# A nanobody interface on a cysteine desulfurase

The target is a cysteine desulfurase from Carnobacteriaceae, possibly a single domain of it: MKSNTQSLPGGTTRYGISDQAVRYTLRDNAFSVTKNGNFQYERHLSKQLMDKRAPRLKISVSKDLTDLTISTVAPNGLKKIDLYKNDQRQDARIFAEQILDDLVANRVLEKVDP

The starting binder is a 122-residue nanobody: QVQLQESGGGLVQAGGSLRLSCAASGSFNSLSKVGWYRQAPGKEREFVATIFSKNFTGYADSVKGRFTISRDNAKNTVYLQMNSLKPEDTAVYYCAVEPQYVPGAGESQVYWGQGTQVTVSS

Modelled complex:
Amino acid sequence: MKSNTQSLPGGTTRYGISDQAVRYTLRDNAFSVTKNGNFQYERHLSKQLMDKRAPRLKISVSKDLTDLTISTVAPNGLKKIDLYKNDQRQDARIFAEQILDDLVANRVLEKVDP
Amino acid sequence: QVQLQESGGGLVQAGGSLRLSCAASGSFNSLSKVGWYRQAPGKEREFVATIFSKNFTGYADSVKGRFTISRDNAKNTVYLQMNSLKPEDTAVYYCAVEPQYVPGAGESQVYWGQGTQVTVSS
């Protein structure tokens, strides 16, 4: 079984899938459903709308709600990046943290003690 | 699909205030990112303000300290409070929403309102 807890790359806060989450919880919170029934969330981390030059936050949840993956990647989607190692990425880091906090507030995710 | 309706524009004297509203329907929720843009005659549309949450907002330098963006998720409405208005703020103001990024579709969808005219007289 894969880990049920994840953090932003370079971050210390850990997240799990909320024990109150069901499939419509994810759909109502901006997750797309893949053809295989899994859930995906992806967003460029910029104050500008549709800023393709910004890092991207990616969140995946398996269809049975048991596997969570959280990653941040370069704008082209190919290279994993650490939002905490570069002060020039502070806005992207704050946005990613705010997204995760909103998902916790909406009972999609929960914070997990380390 | 998101449908947007701006309101609150009008004519105001320089130094005055207006509050714009953007009412949204459809795929709008607390995880949508919203922006205000404006376009004066003969100019390109320019960024004014953006909000994801009360702790994640951004402003164009030309409006910082004068304009405030906020949102009321219960009413699916975003506001732009415009104070200390100047004639150069005259433009059509547009609300725009980015509800989510869809992998495989290439790009996120951005939905635009029809715009509301703001005219600031000297």

The site spans the target's helical residues D28, N29 and I94 to N106, strands carrying S32 to T34, Q40 to H44 and R56, and loops at A30 and S46 to M50. Every structure and binding outcome here is computed, not measured.

Numbering is sequential along each chain, not by an antibody scheme. From here on, residues belong to the binder unless marked as the target's. Each variant is built on and compared with the baseline, the best design so far.

## CDR3 and its neighbouring loops

The first variant is S32N + Y101F. S32 in CDR1 grazes target R43, and Y101 in CDR3 packs on target E42. Predicted binding is improved, and the pair enters the baseline. N32 has no steady contact, while F101 stays on target E42 and gains a backbone hydrogen bond to target S32. E98 also forms a salt bridge with target R43. CDR3 may be better seated, but neither substitution can be credited alone.

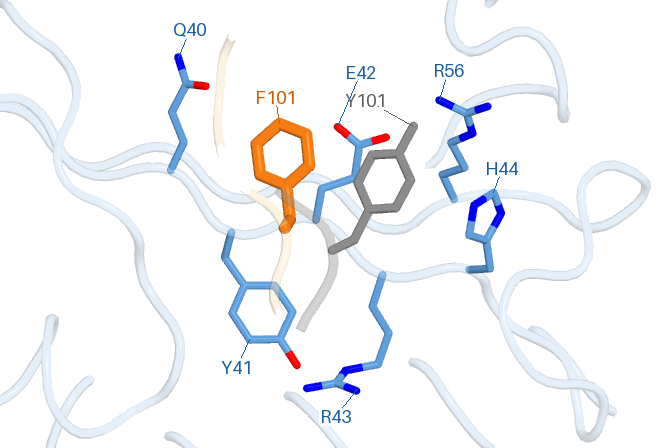
Y101F beside target Q40 to H44 and R56, with the old side chain gray, the new one orange and target residues blue. In every panel, a dashed line is a polar contact in that particular model; the text goes by what most predictions agree on, which may be fewer bonds.

In S53V + E98K, the CDR2 serine lies at the fringe of target Q98 and D102, while E98 holds that salt bridge and a hydrogen bond to the target M50 backbone. The variant is far inferior by the score. No reliable pose emerges. Placing lysine opposite arginine is a plausible cause, though valine may contribute.

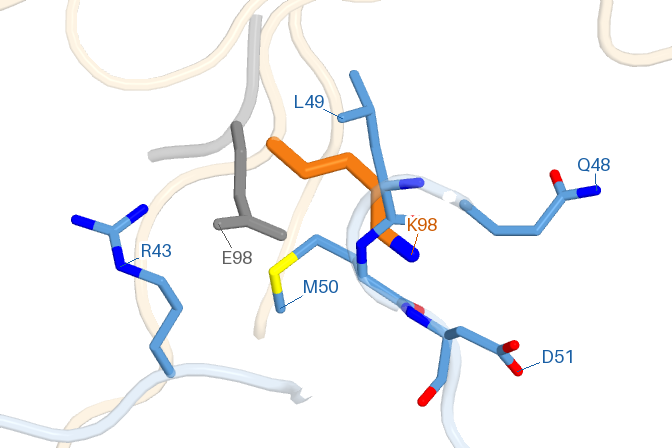
E98K, overlaid on the earlier design's pose, with target R43 and Q48 to D51.

V110Y enlarges a CDR3 residue resting on target L49 and M50. It is predicted to destabilize the complex strongly. Tyrosine keeps both contacts and bonds to the target L49 backbone, but framework Y37 loses its hydrogen bond to target Q48. The ring may shift the target loop at its neighbours' expense.

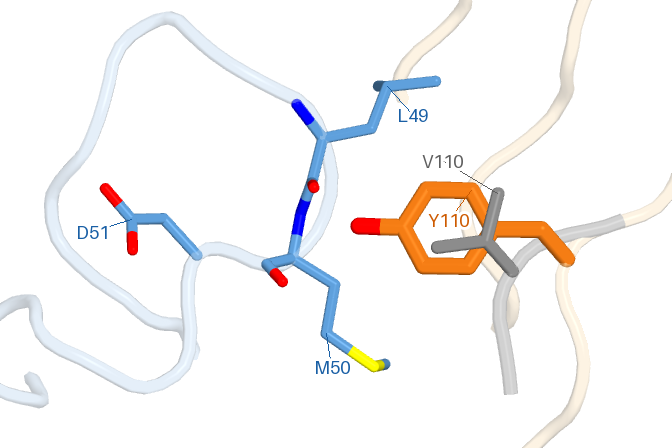
V110Y with target L49, M50 and D51.

Q100M replaces a CDR3 glutamine that packs on target A30 and hydrogen-bonds to target S32 and the target backbone at A30 and F31. The result is a much poorer predicted binder. Methionine retains only the packing. E98 also loses its bond to target M50, and P103 leaves target Q40, suggesting a disturbance that spreads along CDR3.

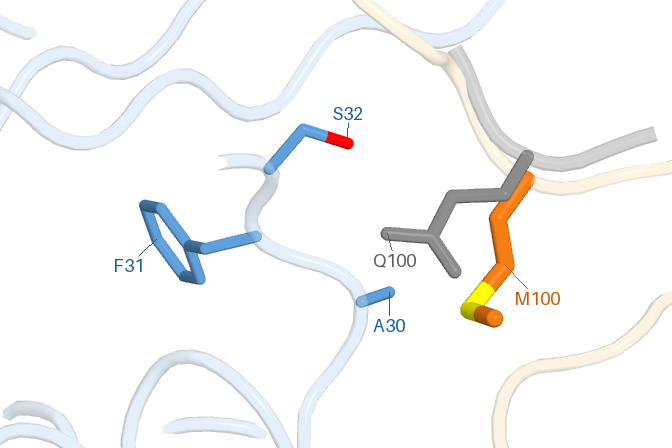
Q100M with target A30, F31 and S32.

## Around the target's S46 to M50 loop

G58L + S108T changes two marginal contacts, the CDR2 glycine near target K47 and the CDR3 serine near target M50. Predicted binding is reduced. L58 packs on target K47 and F95, while T108 finds no steady partner. K33 loses target F95 and T50 loses target K47, so leucine may displace existing packing, although its effect is not isolated.

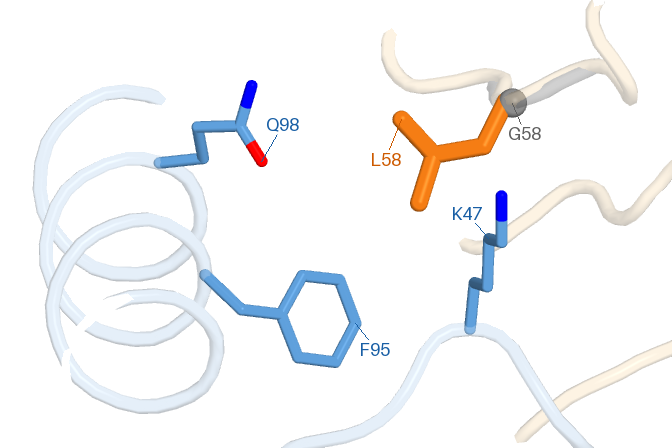
G58L with target K47, F95 and Q98, the old binder overlaid on the new pose.

G35H adds a ring at the end of CDR1, where glycine scarcely reaches target L49. This is predicted to be very harmful. Histidine packs on that leucine, but K33 loses it, and framework Y37 and F47 lose their contacts with target Q48. The space above glycine is probably needed to seat the target loop.

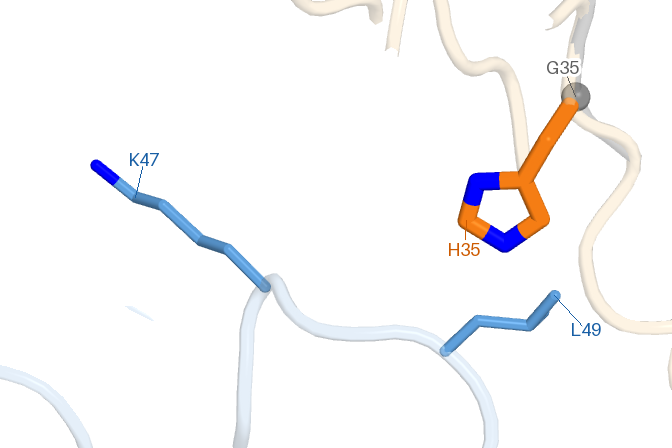
G35H with target K47 and L49, the old binder overlaid on the new pose.

N55L + E98R alters a CDR2 asparagine that brushes target Q98, along with the glutamate paired with target R43. Predicted binding falls sharply, and the model cannot place the binder with confidence. This echoes the lysine variant and suggests charge repulsion, but again a second substitution is present.

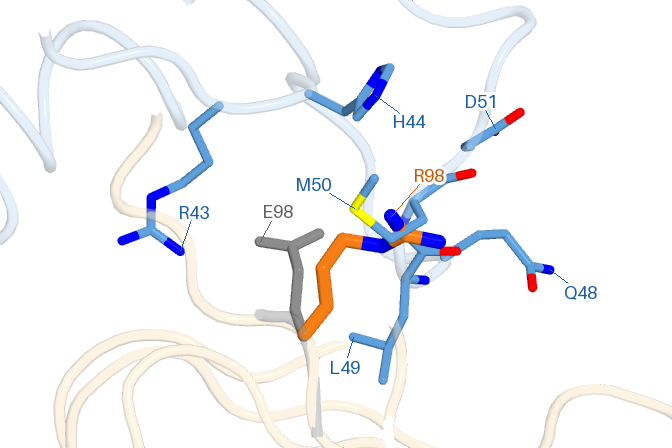
E98R, overlaid on the earlier design's pose, with target R43, H44 and Q48 to D51.

G58S revisits the glycine beside target K47. The variant is superior by the score and becomes the baseline. Serine packs on the lysine, T50 shifts its packing from target K47 to target L49, and F56 gains target Q98. A small side chain seems to add contact here without the crowding suspected for leucine.

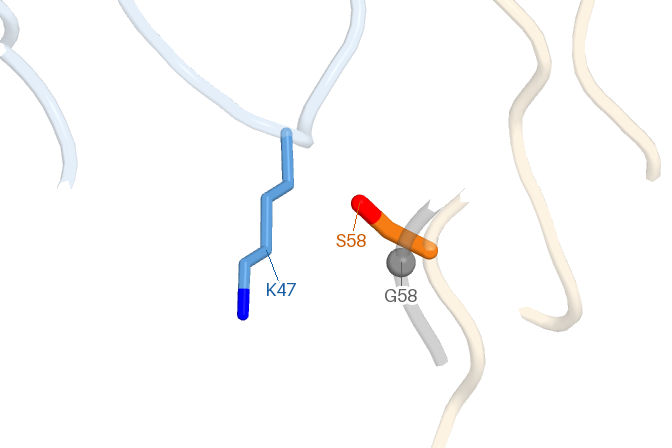
G58S with target K47.

N29S + K33L changes two CDR1 residues. N29 has no steady partner, whereas K33 packs on target L49 and F95 and bonds to the target backbone at S46 and Q48. The pair is predicted to stabilize the complex and is carried forward. S29 skims target D28 to A30, and L33 packs on target K47 and L49. L31 moves its backbone hydrogen bond from target R43 to target Y41, and S53 bonds to target D102. Leucine may suit this spot because it avoids burying a charge near target R43 and K47, though serine could share the credit.

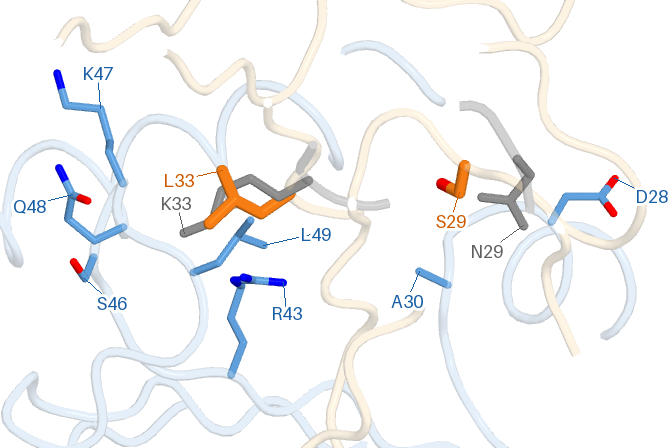
N29S + K33L with target D28, A30, R43 and S46 to L49.

## The helix face and the CDR3 contacts

L31P + G35A replaces the glycine near target L49 and a leucine that, besides its backbone bond, packs on target N29, Y41, D102 and L103. The variant is a far poorer predicted binder. P31 keeps only target N29. A35 touches target L49, while F47 loses target Q48, as it does with histidine. Proline lacks both leucine's reach and a backbone NH, but either substitution could be responsible.

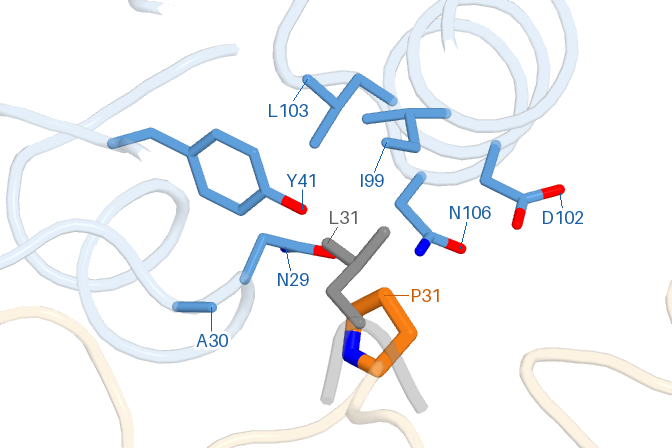
L31P with target N29, A30, Y41, D102 and L103.

Q100E puts a charge on a residue that now packs on target A30 and Y41 and hydrogen-bonds to target A30 and S32. It is predicted to be harmful. Glutamate keeps only the packing on target A30, and the backbone bonds linking E98 to target R43 and M50, and F101 to target E42, disappear. As with methionine, the cost may lie in unsettling the rest of CDR3.

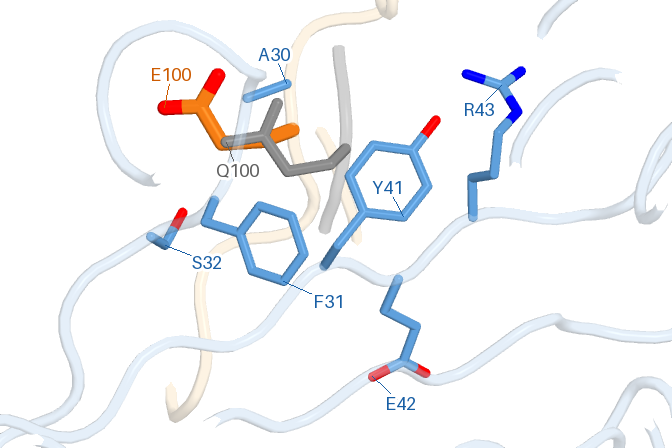
Q100E with target A30 to S32 and Y41 to R43.

S53P removes the serine that hydrogen-bonds to target D102. Predicted binding is greatly reduced. Proline hardly meets the aspartate, and L31, E98 and Q100 each lose a hydrogen bond. Losing the donor while constraining CDR2 probably shifts the binder as a whole.

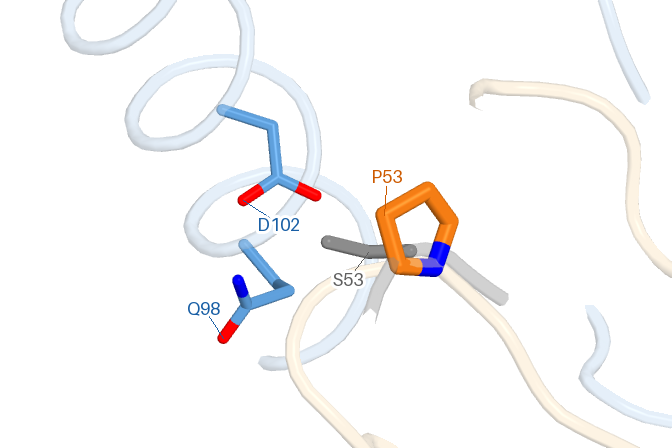
S53P with target Q98 and D102.

In E98Y + P99S, the glutamate links target R43, L49 and M50, while the proline only grazes target R43. By the score, this variant is greatly inferior. Y98 packs on target R43 and L49 and bonds to the target H44 backbone, and S99 has no lasting contact. Aromatic packing may be a poor replacement for the salt bridge, and losing proline may also loosen the loop.

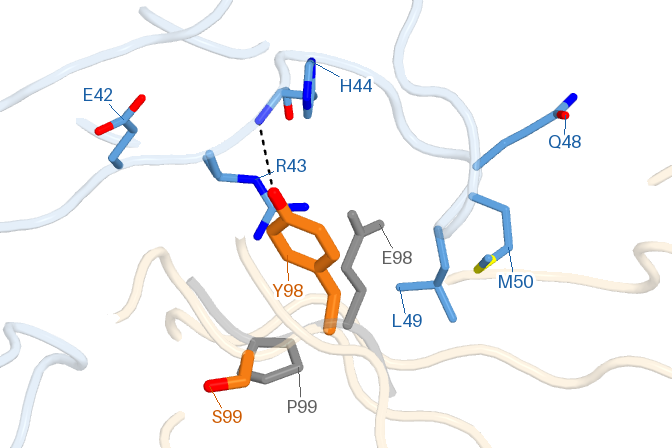
E98Y + P99S with target E42 to H44 and Q48 to M50.

V110D exchanges the valine on target M50 for an acid. The substitution is predicted to destabilize the complex. Aspartate touches target L49 instead, and E98 loses its backbone bonds with target R43 and M50. A carboxylate is likely a poor match for these two nonpolar side chains.

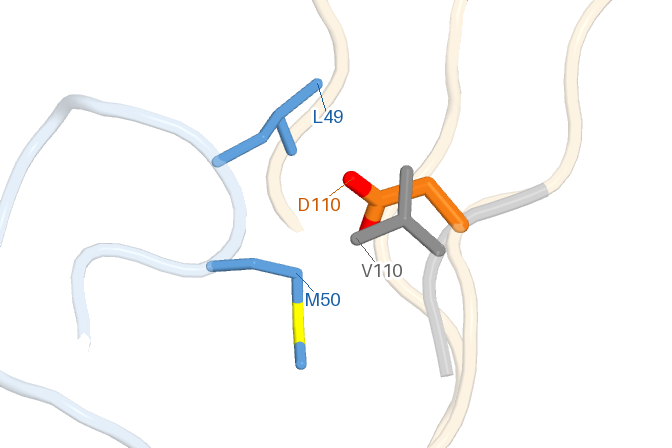
V110D with target L49 and M50.

## Across the CDR1, CDR2 and CDR3 surface

G35L + T57L replaces the glycine facing target L49 and a CDR2 threonine whose backbone bonds to target K47. The pair is predicted to be highly harmful. L35 takes over the target L49 contact from L33, L57 loses the backbone bond, and F47 again leaves target Q48. Crowding at 35 would fit, though position 57 may add to the cost.

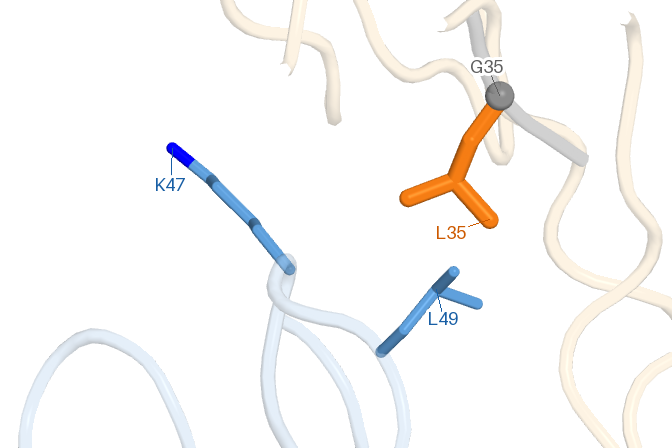
G35L with target K47 and L49.

G35D + F52M changes the same glycine and a CDR2 phenylalanine lying on target F95 and I99. Predicted binding drops steeply. D35 meets target L49, which Y37 loses, and M52 keeps target I99 but trades target F95 for target Y41. An acid against leucine and the loss of aromatic packing are both plausible causes.

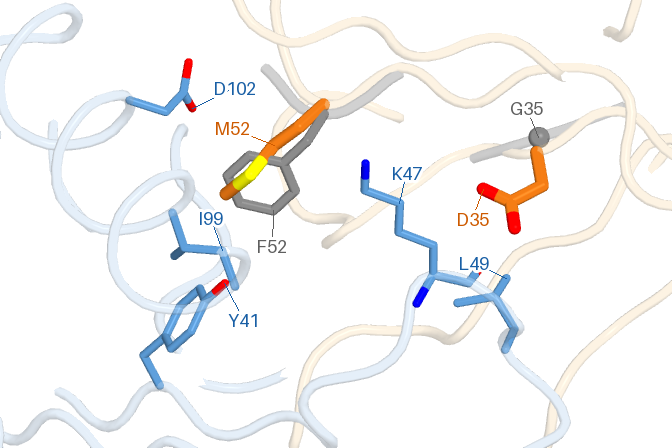
G35D + F52M with target Y41, K47, L49, I99 and D102, the old binder overlaid on the new pose.

Q100P + V110Y replaces the glutamine at target A30, S32 and Y41 and the valine on target M50. The variant is inferior by the score. P100 makes no steady contact, while Y110 packs on target L49 and M50 and bonds to the latter's backbone. E98 and F101 lose their backbone bonds with target R43, M50 and E42. Tyrosine is a suspect, given its earlier result.

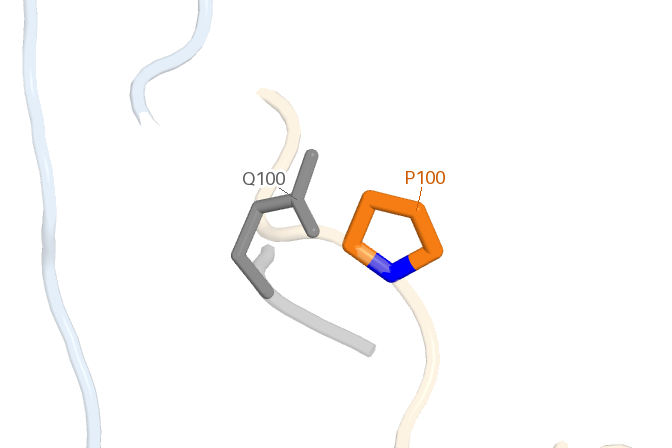
Q100P, with the old binder overlaid on the new pose and no target residue near enough to draw.

L31E + N32P changes the leucine between target Y41 and the helix at target D102 and L103, plus an asparagine only loosely near target A30 and R43. Predicted binding is much reduced. Neither new residue holds a contact, and T57 loses its bond to target K47. Glutamate may be repelled by target D102 while giving up nonpolar packing, and proline may distort CDR1.

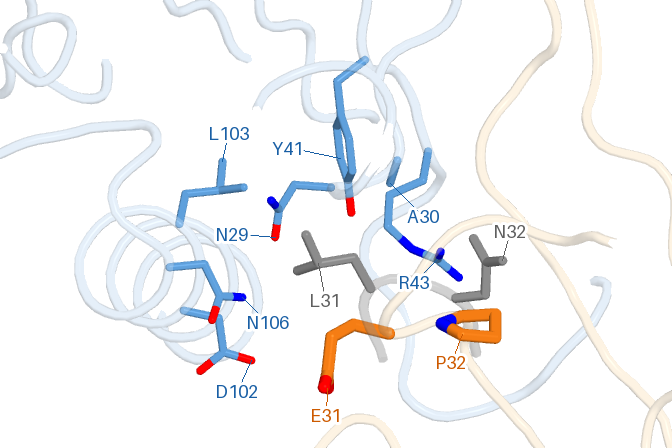
L31E + N32P with target N29, A30, Y41, R43, D102 and L103.

Q100P alone removes the glutamine's hydrogen bonds to target A30 and S32 while leaving V110 in place. It gives a better predicted binder and joins the baseline. Proline packs on target A30 and Y41, P103 gains target Q40, and the E98 and F101 bonds survive. The glutamine's own hydrogen bonds are thus dispensable in the model, and proline may hold CDR3 in a shape that methionine and glutamate do not. The comparison also points to V110Y as the liability in the earlier pair.

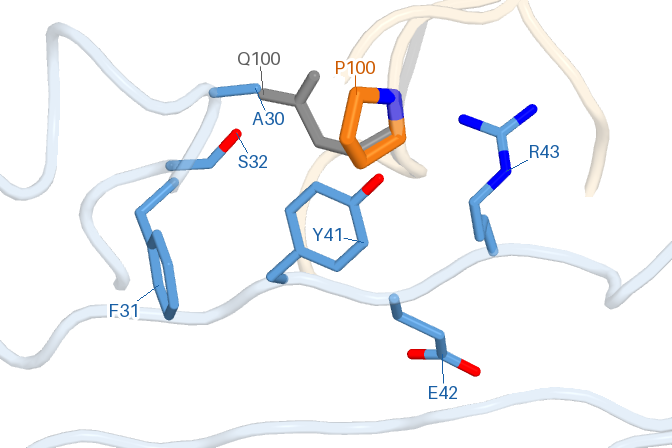
Q100P with target A30 to S32 and Y41 to R43.

## What the target wants from a binder

The best design carries N29S + S32N + K33L + G58S + Q100P + Y101F. It is a far better predicted binder than the start, with a confidently modelled interface.

Its sequence is: QVQLQESGGGLVQAGGSLRLSCAASGSFSSLNLVGWYRQAPGKEREFVATIFSKNFTSYADSVKGRFTISRDNAKNTVYLQMNSLKPEDTAVYYCAVEPPFVPGAGESQVYWGQGTQVTVSS

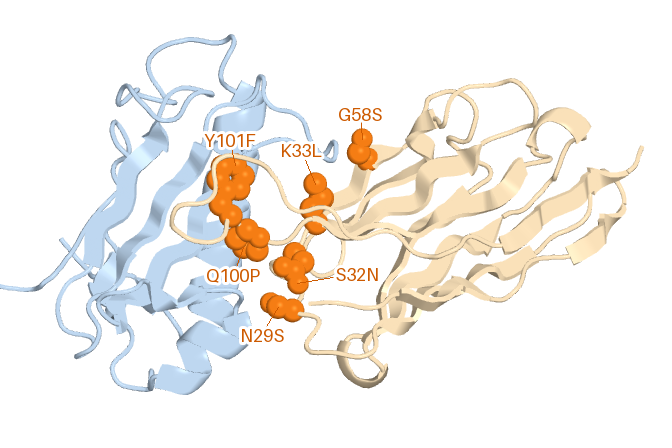
The final complex, with the target pale blue, the binder pale orange and side chains that differ from the start as orange spheres.

On the helix side, the predictions favor nonpolar packing from L31 on target Y41 and L103, aromatic F52 and F56 on target F95, and a small donor at 53 for target D102. Around target K47 to M50, they favor L33, a small S58 and a compact, nonpolar V110, supported by Y37, F47 and the hydrogen bonds of T50 and T57. In CDR3, they favor an acid at 98 opposite target R43, proline at 100, and F101 along the target strand at E42. Support for the choices at 31, 33, 52, 98 and 101 comes from paired substitutions, so it is less certain, and F56 is never varied.

The predictions argue against any side chain tried at 35, positive charge at 98, proline at 31 or 53, an acid at 31, 100 or 110, methionine at 100 and tyrosine at 110. A new contact tends not to pay when it displaces the neighbours already holding the target.